Reading an antibody interface with a Bacillota protein

A histidine sits in a short loop between two helices of Group-specific protein, from Bacillota. That loop and its flanking helices form the target site for an antibody Fv.

Target sequence: MTKTPEPNWQPISALSMIANMIDNQLEDTNEQYTQLLEVNQQPCVLDDYTVCRIIQLHTDQLEFIPIYKKQLEKWQIEVHLTLTQQNEITRLQKQVEQWENVSTDILHLASILKEKTIEKILSKSDLELGIHSLQKYYNSKRYY

Starting antibody: VH: QVQLQESGPGLVKPSETLSLTCTVSGFSISDADWHWVRQAPGKGLEWLGVIDGGGETVYNTPFTSRLTISVDTSKNQFSLKLSSVTAADTAVYYCARFLKMGFDHWGQGTLVTVSS VL: EIVLTQSPDFQSVTPKEKVTITCRASQSIMKYLHWYQQKPDQSPKLLIKHASILESGIPSRFSGSGSGTDFTLTINSLEAEDAATYYCQQNDSEIYTFGQGTKLEIK

Predicted complex (target, then binder):
């Protein structure tokens, strides 16, 4: 139904794994943001499908980020941490906030880019509209 | 029940070393972070440093050359040594446990007076 | 060094009133801010941890809020026994620091 399942909260022994996941996700997100800023200076680079996929990805990431924040917080509140573990978790909370901020910026930028897709630019010309509409229809035809 | 109690001389001469011990009962010293905090008469709280159960230490910047915190797991105690003391080191000294985001247990405090 | 600046330094208040004490950090400390009460000739007592979590055994008239640089301790309907000095403390840095304290007096 509509109730969200409880996350599988991890033991402190998973700290290094969670740290790598957070650091890698932030790095990947920063790289994508840089690429999108570059694309925003060049109209007609992305199609509707690609922009929608970017939006879906970062919408999904923003749903998961609070779970990472809560996991880190639960360790700090509920677990006896060494000084090293405490410092690492504090660092990771800052990484997650940065990840959240960049993903939010990507969604904002993607909404701007959605109005500059190949299909949007070509809709002011009758020449290519039919081809892109058929391709978009065919690509979205994954039965659910 | 967790208890912390400071012990040591209440009077120390200038230029000598202030030495205090905190005895922990009701809890294993290996399972938390152990801090020293002091309070000069009529003044606020000043954090001195910490030792964890594994013996790692962090000292507040003004004290890095004079402060040593150590732990004796066999006696369930941790200690403070502050060298080259002056009248400015006169204060009530507290030992405290930091666990799960707070100083949840404190010793009663012991006044150390630096005077000739 | 992360400096915590409390306001006010001193406040004389009437029982049953709402009291607000603030703590401002010199840089973002997220939620790594804790509040303590110290009565004369006593050890400090933990009230609030991690900006807003009430410590077990502390009356519900105490609450904390804030994140980043600006934090607030609130006492709803002050009691005479709440006359004390209040300190904020951060552990965002490996080097912990306390605010300078806020002294509350009744009447």
């Amino acid at each position: 139904m509509t109730k969200t399942p409880e996350p599988n909260w991890q033991p402190i022994s998973a700290l290094s794994m969670i740290a790598n996941m957070i650091d890698n996700q932030l790095e990947d997100t920063n790289e994508q943001y840089t690429q999108l800023l570059e694309v925003n200076q060049q109209p007609c680079v992305l199609d509707d499908y690609t922009v929608c996929r970017i939006i879906q990805l970062h919408t999904d990431q923003l749903e998961f980020i609070p779970i990472y924040k809560k996991q880190l917080e639960k360790w700090q509140i509920e677990v006896h941490l060494t000084l090293t573990q405490q410092n690492e978790i504090t660092r990771l909370q800052k990484q997650v906030e940065q990840w959240e901020n960049v993903s939010t910026d990507i969604l904002h930028l993607a909404s701007i880019l959605k109005e500059k897709t190949i299909e949007k630019i070509l809709s002011k010309s009758d020449l290519e509209l039919g081809i892109h509409s058929l391709q978009k229809y065919y690509n979205s035809k994954r039965y659910y | 029940q967790v208890q912390l109690q400071e012990s040591g001389p209440g009077l120390v001469k200038p230029s000598e070393t202030l030495s205090l011990t905190c005895t922990v009962s009701g809890f294993s010293i290996s399972d938390a972070d152990w801090h020293w905090v002091r309070q000069a008469p009529g003044k606020g709280l000043e954090w001195l440093g910490v030792i964890d159960g594994g013996g790692e230490t962090v000292y507040n910047t003004p004290f890095t050359s004079r402060l040593t915190i150590s732990v004796d797991t066999s006696k369930n105690q941790f200690s403070l040594k502050l060298s080259s003391v002056t009248a400015a080191d006169t204060a009530v000294y507290y030992c405290a446990r930091f666990l799960k985001m707070g100083f949840d247990h404190w010793g009663q405090g012991t006044l150390v007076t630096v005077s000739s | 060094e992360i400096v915590l600046t409390q306001s006010p330094d001193f406040q004389s208040v009437t029982p049953k009133e709402k009291v607000t004490i603030t703590c401002r950090a010199s840089q973002s400390i997220m939620k790594y801010l804790h509040w303590y009460q110290q009565k004369p000739d006593q050890s400090p007592k933990l009230l609030i941890k991690h900006a807003s979590i009430l410590e077990s055994g502390i009356p519900s008239r105490f609450s904390g809020s804030g994140s980043g640089t600006d934090f607030t301790l609130t006492i709803n309907s002050l009691e005479a026994e709440d006359a004390a000095t209040y300190y904020c403390q951060q552990n965002d840095s490996e080097i912990y620091t306390f605010g300078q304290g806020t002294k509350l007096e009744i009447k």

All structures here are computed rather than measured, and each effect on binding is a judgment drawn from how a structure prediction model rates the interface. Numbering runs sequentially along each chain, and antibody residues are marked heavy or light. Each trial alters the best design so far, called the incumbent, and is compared with it.

What does heavy S30Y + L99V + K100R do? Heavy S30 in CDR-H1 grazes the loop histidine, target H80. In CDR-H3, heavy L99 rests against that histidine, while heavy K100 lies along target I77, E78 and V79 and hydrogen-bonds to the E78 backbone.

Prediction: Very harmful. The variant has no reliable placement on the target, so its contacts cannot explain the loss, and no single change can be blamed.

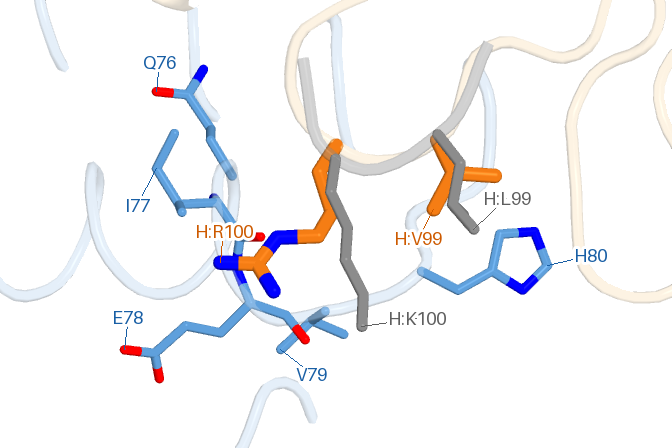
Heavy K100R and L99V are overlaid on the earlier pose beside target I77 to H80, with old side chains gray, new ones orange and target residues blue. Each close-up shows one of several predicted models, with close polar atoms joined by dashes; some don't hold up in repeat predictions, and the text doesn't count them.

What if the set is heavy K100R + heavy M101L + light Y32K? Next to heavy K100 and its contacts with target I77 to V79, heavy M101 touches target Q76 and I77. Light Y32 in CDR-L1 leans on target Q76 and T90 and hydrogen-bonds to Q76.

Prediction: Harmless, but with no gain, so the starting design stays. The arginine keeps target I77 and E78, the leucine takes over the methionine's contacts, and the new lysine hydrogen-bonds to target T90 and Q93. Elsewhere, hydrogen bonds appear and some packing disappears, so gains and losses may cancel.

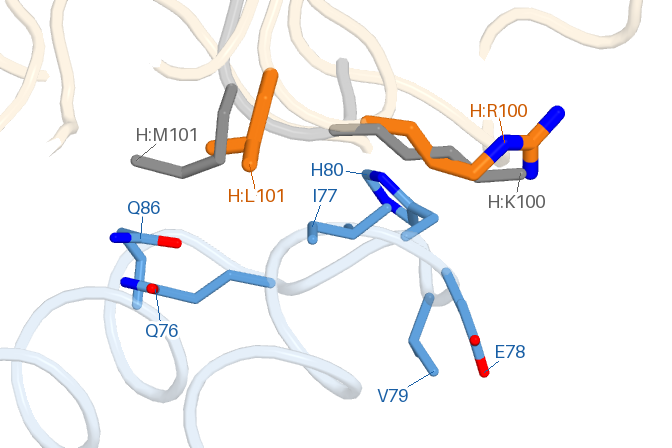
Heavy K100R and M101L appear with target Q76, I77, E78 and V79.

How does heavy D52L fare? This CDR-H2 aspartate sits against target L83.

Prediction: The change is strongly harmful, and no dependable pose emerges. Pairing two leucines sounds reasonable, but the aspartate can also hydrogen-bond to the target L83 backbone, as it does in the previous variant. The position may need that polar character.

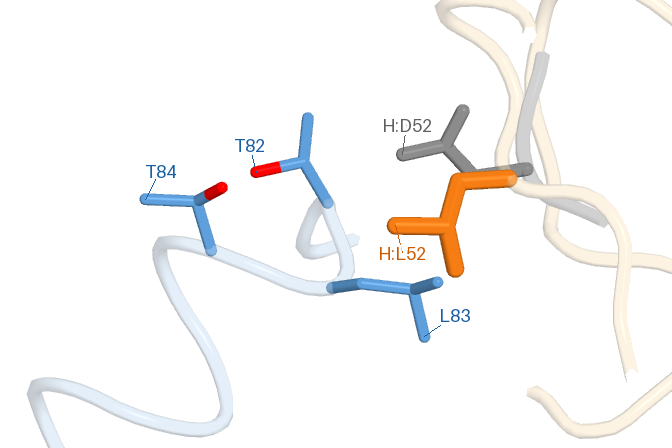
Heavy D52L is superimposed on the earlier pose near target T82, L83 and T84.

What follows from light M30R? The CDR-L1 methionine lies against target Q93, K94 and E97.

Prediction: Very harmful, with the antibody's position left uncertain. A positive charge beside target K94 could be unfavorable, although no trustworthy contacts are available to confirm this.

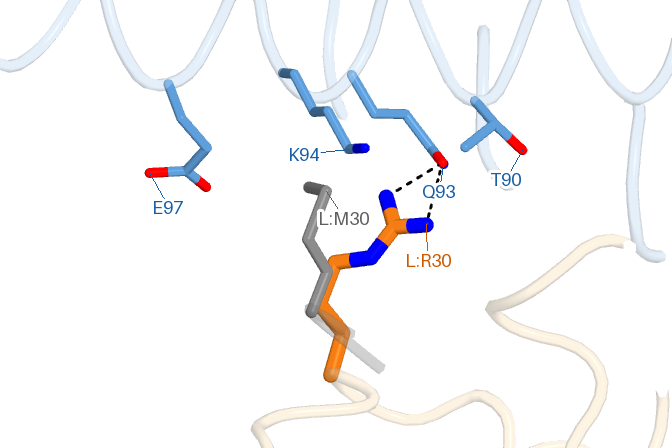
Light M30R is shown with target T90, Q93, K94 and E97.

What about heavy E56F + light M30W + light Y32L? Heavy E56 in CDR-H2 only brushes target L83. Light M30 covers target Q93, K94 and E97, and light Y32 meets target Q76 and T90.

Prediction: Together they are severely harmful, and the complex cannot be modelled with confidence. Added bulk or the loss of polar groups might be responsible, but the effects cannot be separated.

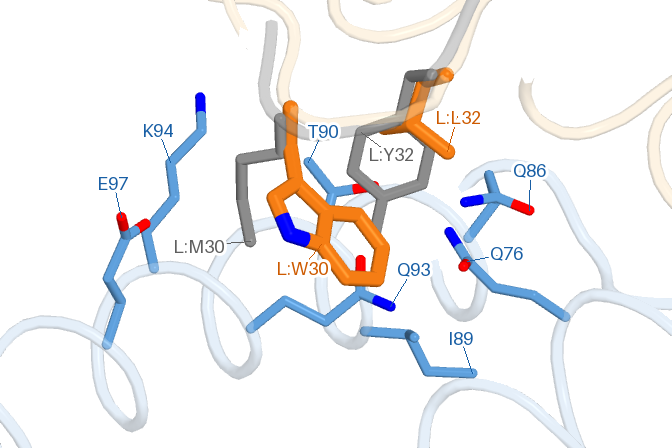
Light Y32L and M30W are drawn near target Q76, T90, Q93 and K94.

How does the interface respond to heavy D31A + heavy L99S + light H50R? Heavy D31 makes a backbone hydrogen bond to target H80, which heavy L99 also touches. Light H50 in CDR-L2 rests on target E73 and I77.

Prediction: This set is highly harmful and yields no reliable pose. Both sets that shrink heavy L99 fare badly, hinting that its packing matters, though each includes other changes.

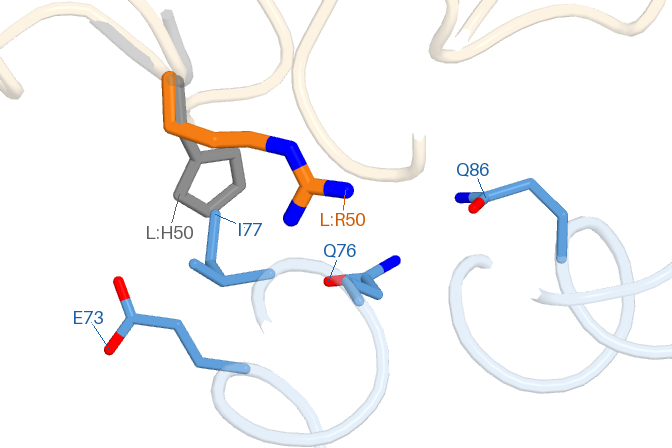
Light H50R is overlaid on the earlier pose beside target E73, Q76 and I77.

What happens with heavy S30A? The serine makes only glancing contact with target H80.

Prediction: Harmless, and the incumbent stands. Alanine is just as peripheral, suggesting that the hydroxyl contributes little. Light E94 loses its packing against target N87 at no evident cost.

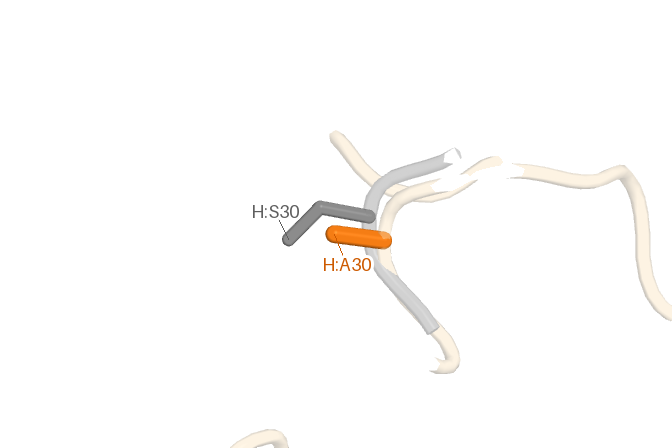
Heavy S30A is shown with no target residue near enough to draw.

What does light Y32N do? The tyrosine ring contacts target Q76 and T90, and the residue hydrogen-bonds to Q76.

Prediction: Helpful, and this variant becomes the incumbent. Asparagine retains the bond to target Q76 without the ring's packing, and some packing elsewhere also goes. A compact polar residue may fit more easily, but the contacts alone do not explain the gain.

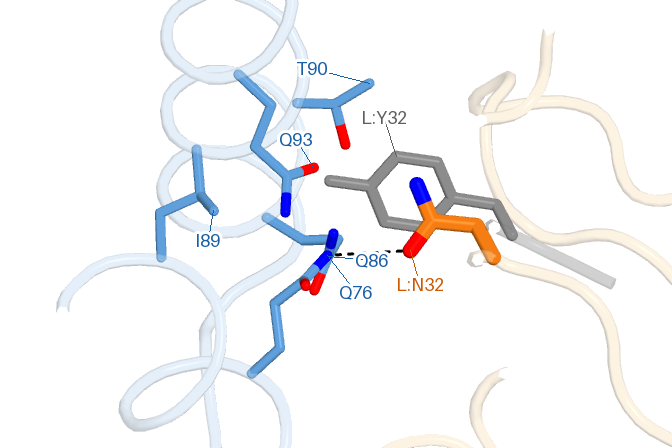
Light Y32N appears beside target Q76, T90 and Q93.

Where does heavy D33N + heavy K100R + light D92E lead? In the incumbent, heavy D33 in CDR-H1 hydrogen-bonds to target H80, heavy K100 spans target I77 to V79, and light D92 in CDR-L3 forms a salt bridge with target K94.

Prediction: The combination is helpful, and all three changes carry forward. Heavy N33 bonds to the backbone of target L81, and heavy D52 gains a bond to that of target L83. The arginine keeps the backbone bond to target E78, and the glutamate keeps the salt bridge. A closer fit to the backbone around the loop is a plausible cause, though no change is tested alone.

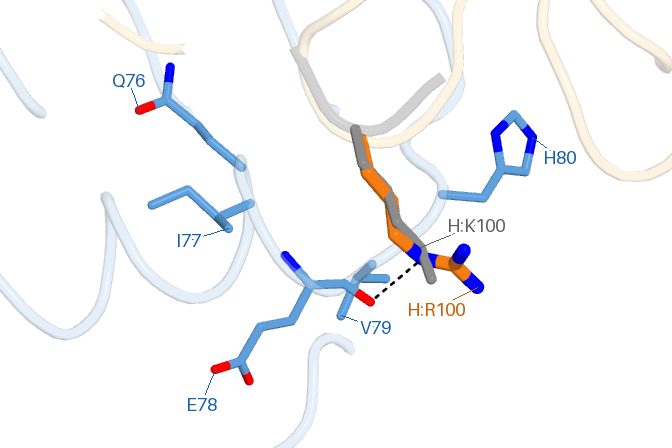
Heavy K100R is drawn with target I77, E78 and V79.

What is the effect of light E94A? This CDR-L3 glutamate now hydrogen-bonds to target N87.

Prediction: Harmless, though not adopted. Alanine scarcely reaches target N87, and the bond from heavy D31 to target H80 also disappears. The glutamate's bond may be worth little, as often happens when water can satisfy both partners.

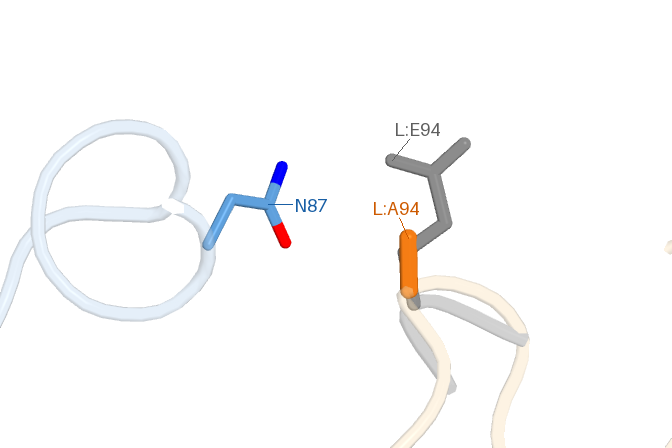
Light E94A is shown next to target N87.

How does light E92W turn out? The glutamate holds the salt bridge to target K94.

Prediction: Tryptophan is helpful and joins the incumbent. It spreads over target T90, Q93 and K94, while hydrogen bonds from light N32 to target Q76 and light H50 to target E73 are lost. Polar side chains have carbon-rich portions, and covering these with a broad ring probably outweighs an exposed charge pair.

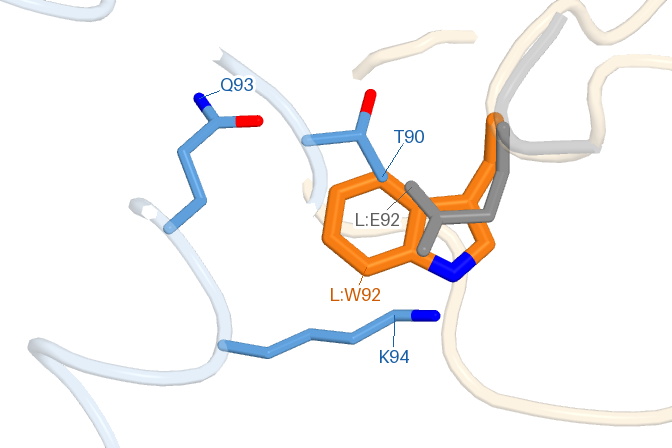
Light E92W appears with target T90, Q93 and K94.

What comes of heavy V58T? The CDR-H2 valine is at the very edge of contact with target L83.

Prediction: Harmless, leaving the incumbent in place. Threonine is similar in size and equally marginal, which likely explains the tolerance. New packing of heavy E56 on target L83 and light E94 on target N87 brings no clear benefit.

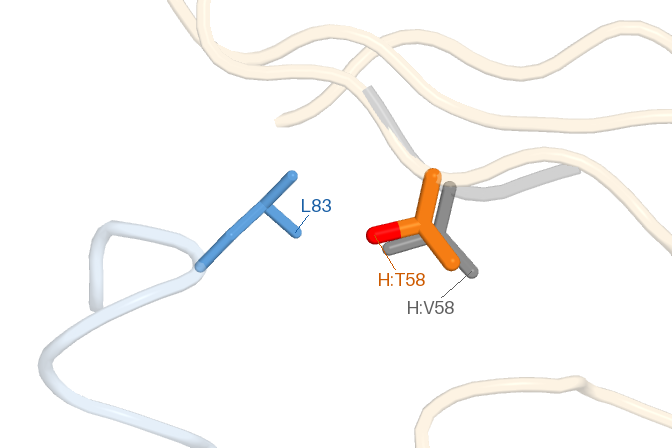
Heavy V58T is drawn beside target L83.

What does heavy R100Y + heavy M101L + light W92D do? Heavy R100 lies along target I77 to V79, heavy M101 touches target Q76, and light W92 covers target T90, Q93 and K94.

Prediction: Harmful, so the set is dropped. Tyrosine keeps the arginine's partners, leucine adds target I77, and aspartate restores the salt bridge to target K94. Losing the tryptophan's coverage is a likely cost, but light H50 and I53 also lose their packing on target I77.

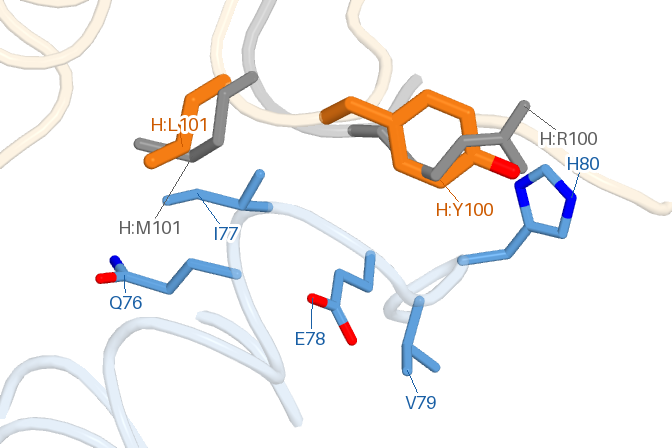
Heavy R100Y and M101L are shown with target Q76, I77, E78 and V79.

How does heavy N33T + heavy R100K + light W92Y compare? Heavy N33 bonds to the target L81 backbone, heavy R100 contacts target I77 to V79, and light W92 spans target T90, Q93 and K94.

Prediction: These changes are harmful and are not kept. Threonine touches target L83 in place of the backbone bond, lysine keeps the same partners, and tyrosine reaches target T90 and K94 but misses Q93. The missing bond, the smaller ring or both could account for the decline.

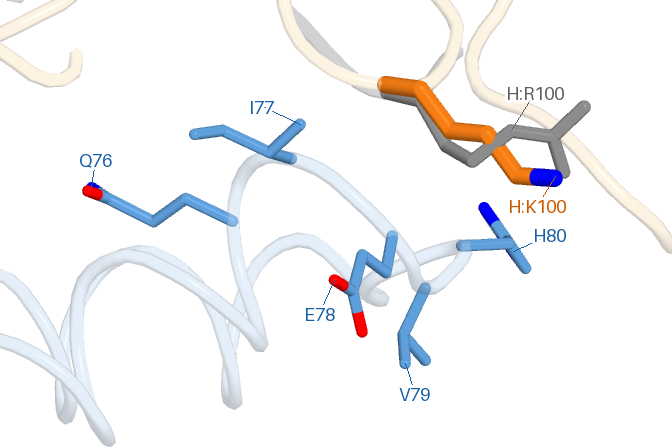
Heavy R100K appears beside target I77, E78 and V79.

The best design overall carries heavy D33N + heavy K100R + light Y32N + light D92W relative to the start. Its interface is confidently modelled and is predicted to be far better than the original.

Final antibody: VH: QVQLQESGPGLVKPSETLSLTCTVSGFSISDANWHWVRQAPGKGLEWLGVIDGGGETVYNTPFTSRLTISVDTSKNQFSLKLSSVTAADTAVYYCARFLRMGFDHWGQGTLVTVSS VL: EIVLTQSPDFQSVTPKEKVTITCRASQSIMKNLHWYQQKPDQSPKLLIKHASILESGIPSRFSGSGSGTDFTLTINSLEAEDAATYYCQQNWSEIYTFGQGTKLEIK

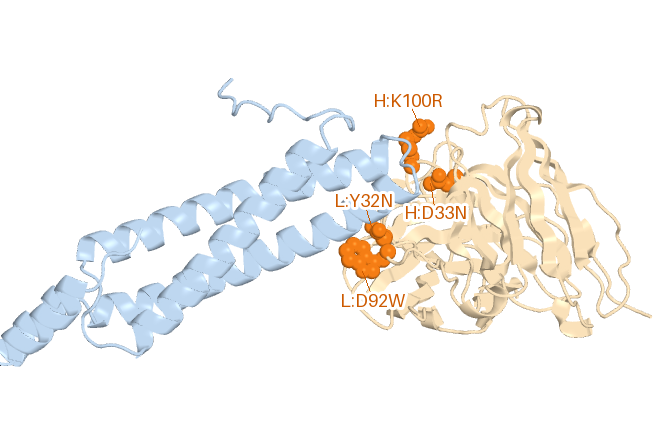
The whole final complex shows the target in pale blue and the antibody in pale orange, with side chains that differ from the start as orange spheres.

For this target, the predictions favor a broad aromatic side chain at light 92, covering target T90, Q93 and K94, and a small polar one at light 32. Single changes support both choices. Around the loop, they favor asparagine at heavy 33 and aspartate at heavy 52, bonding to the backbone of target L81 and L83, although the evidence for heavy 33 comes only from combinations. Heavy L99 against target H80, a long side chain at heavy 100 along target I77 to V79, and light H50 and I53 on target I77 supply much of the remaining modelled packing.

Heavy 30, heavy 58 and light 94 each tolerate a small replacement without predicted gain. The predictions argue most directly against leucine at heavy 52 and arginine at light 30, and more tentatively against shrinking heavy L99 or giving up the tryptophan at light 92.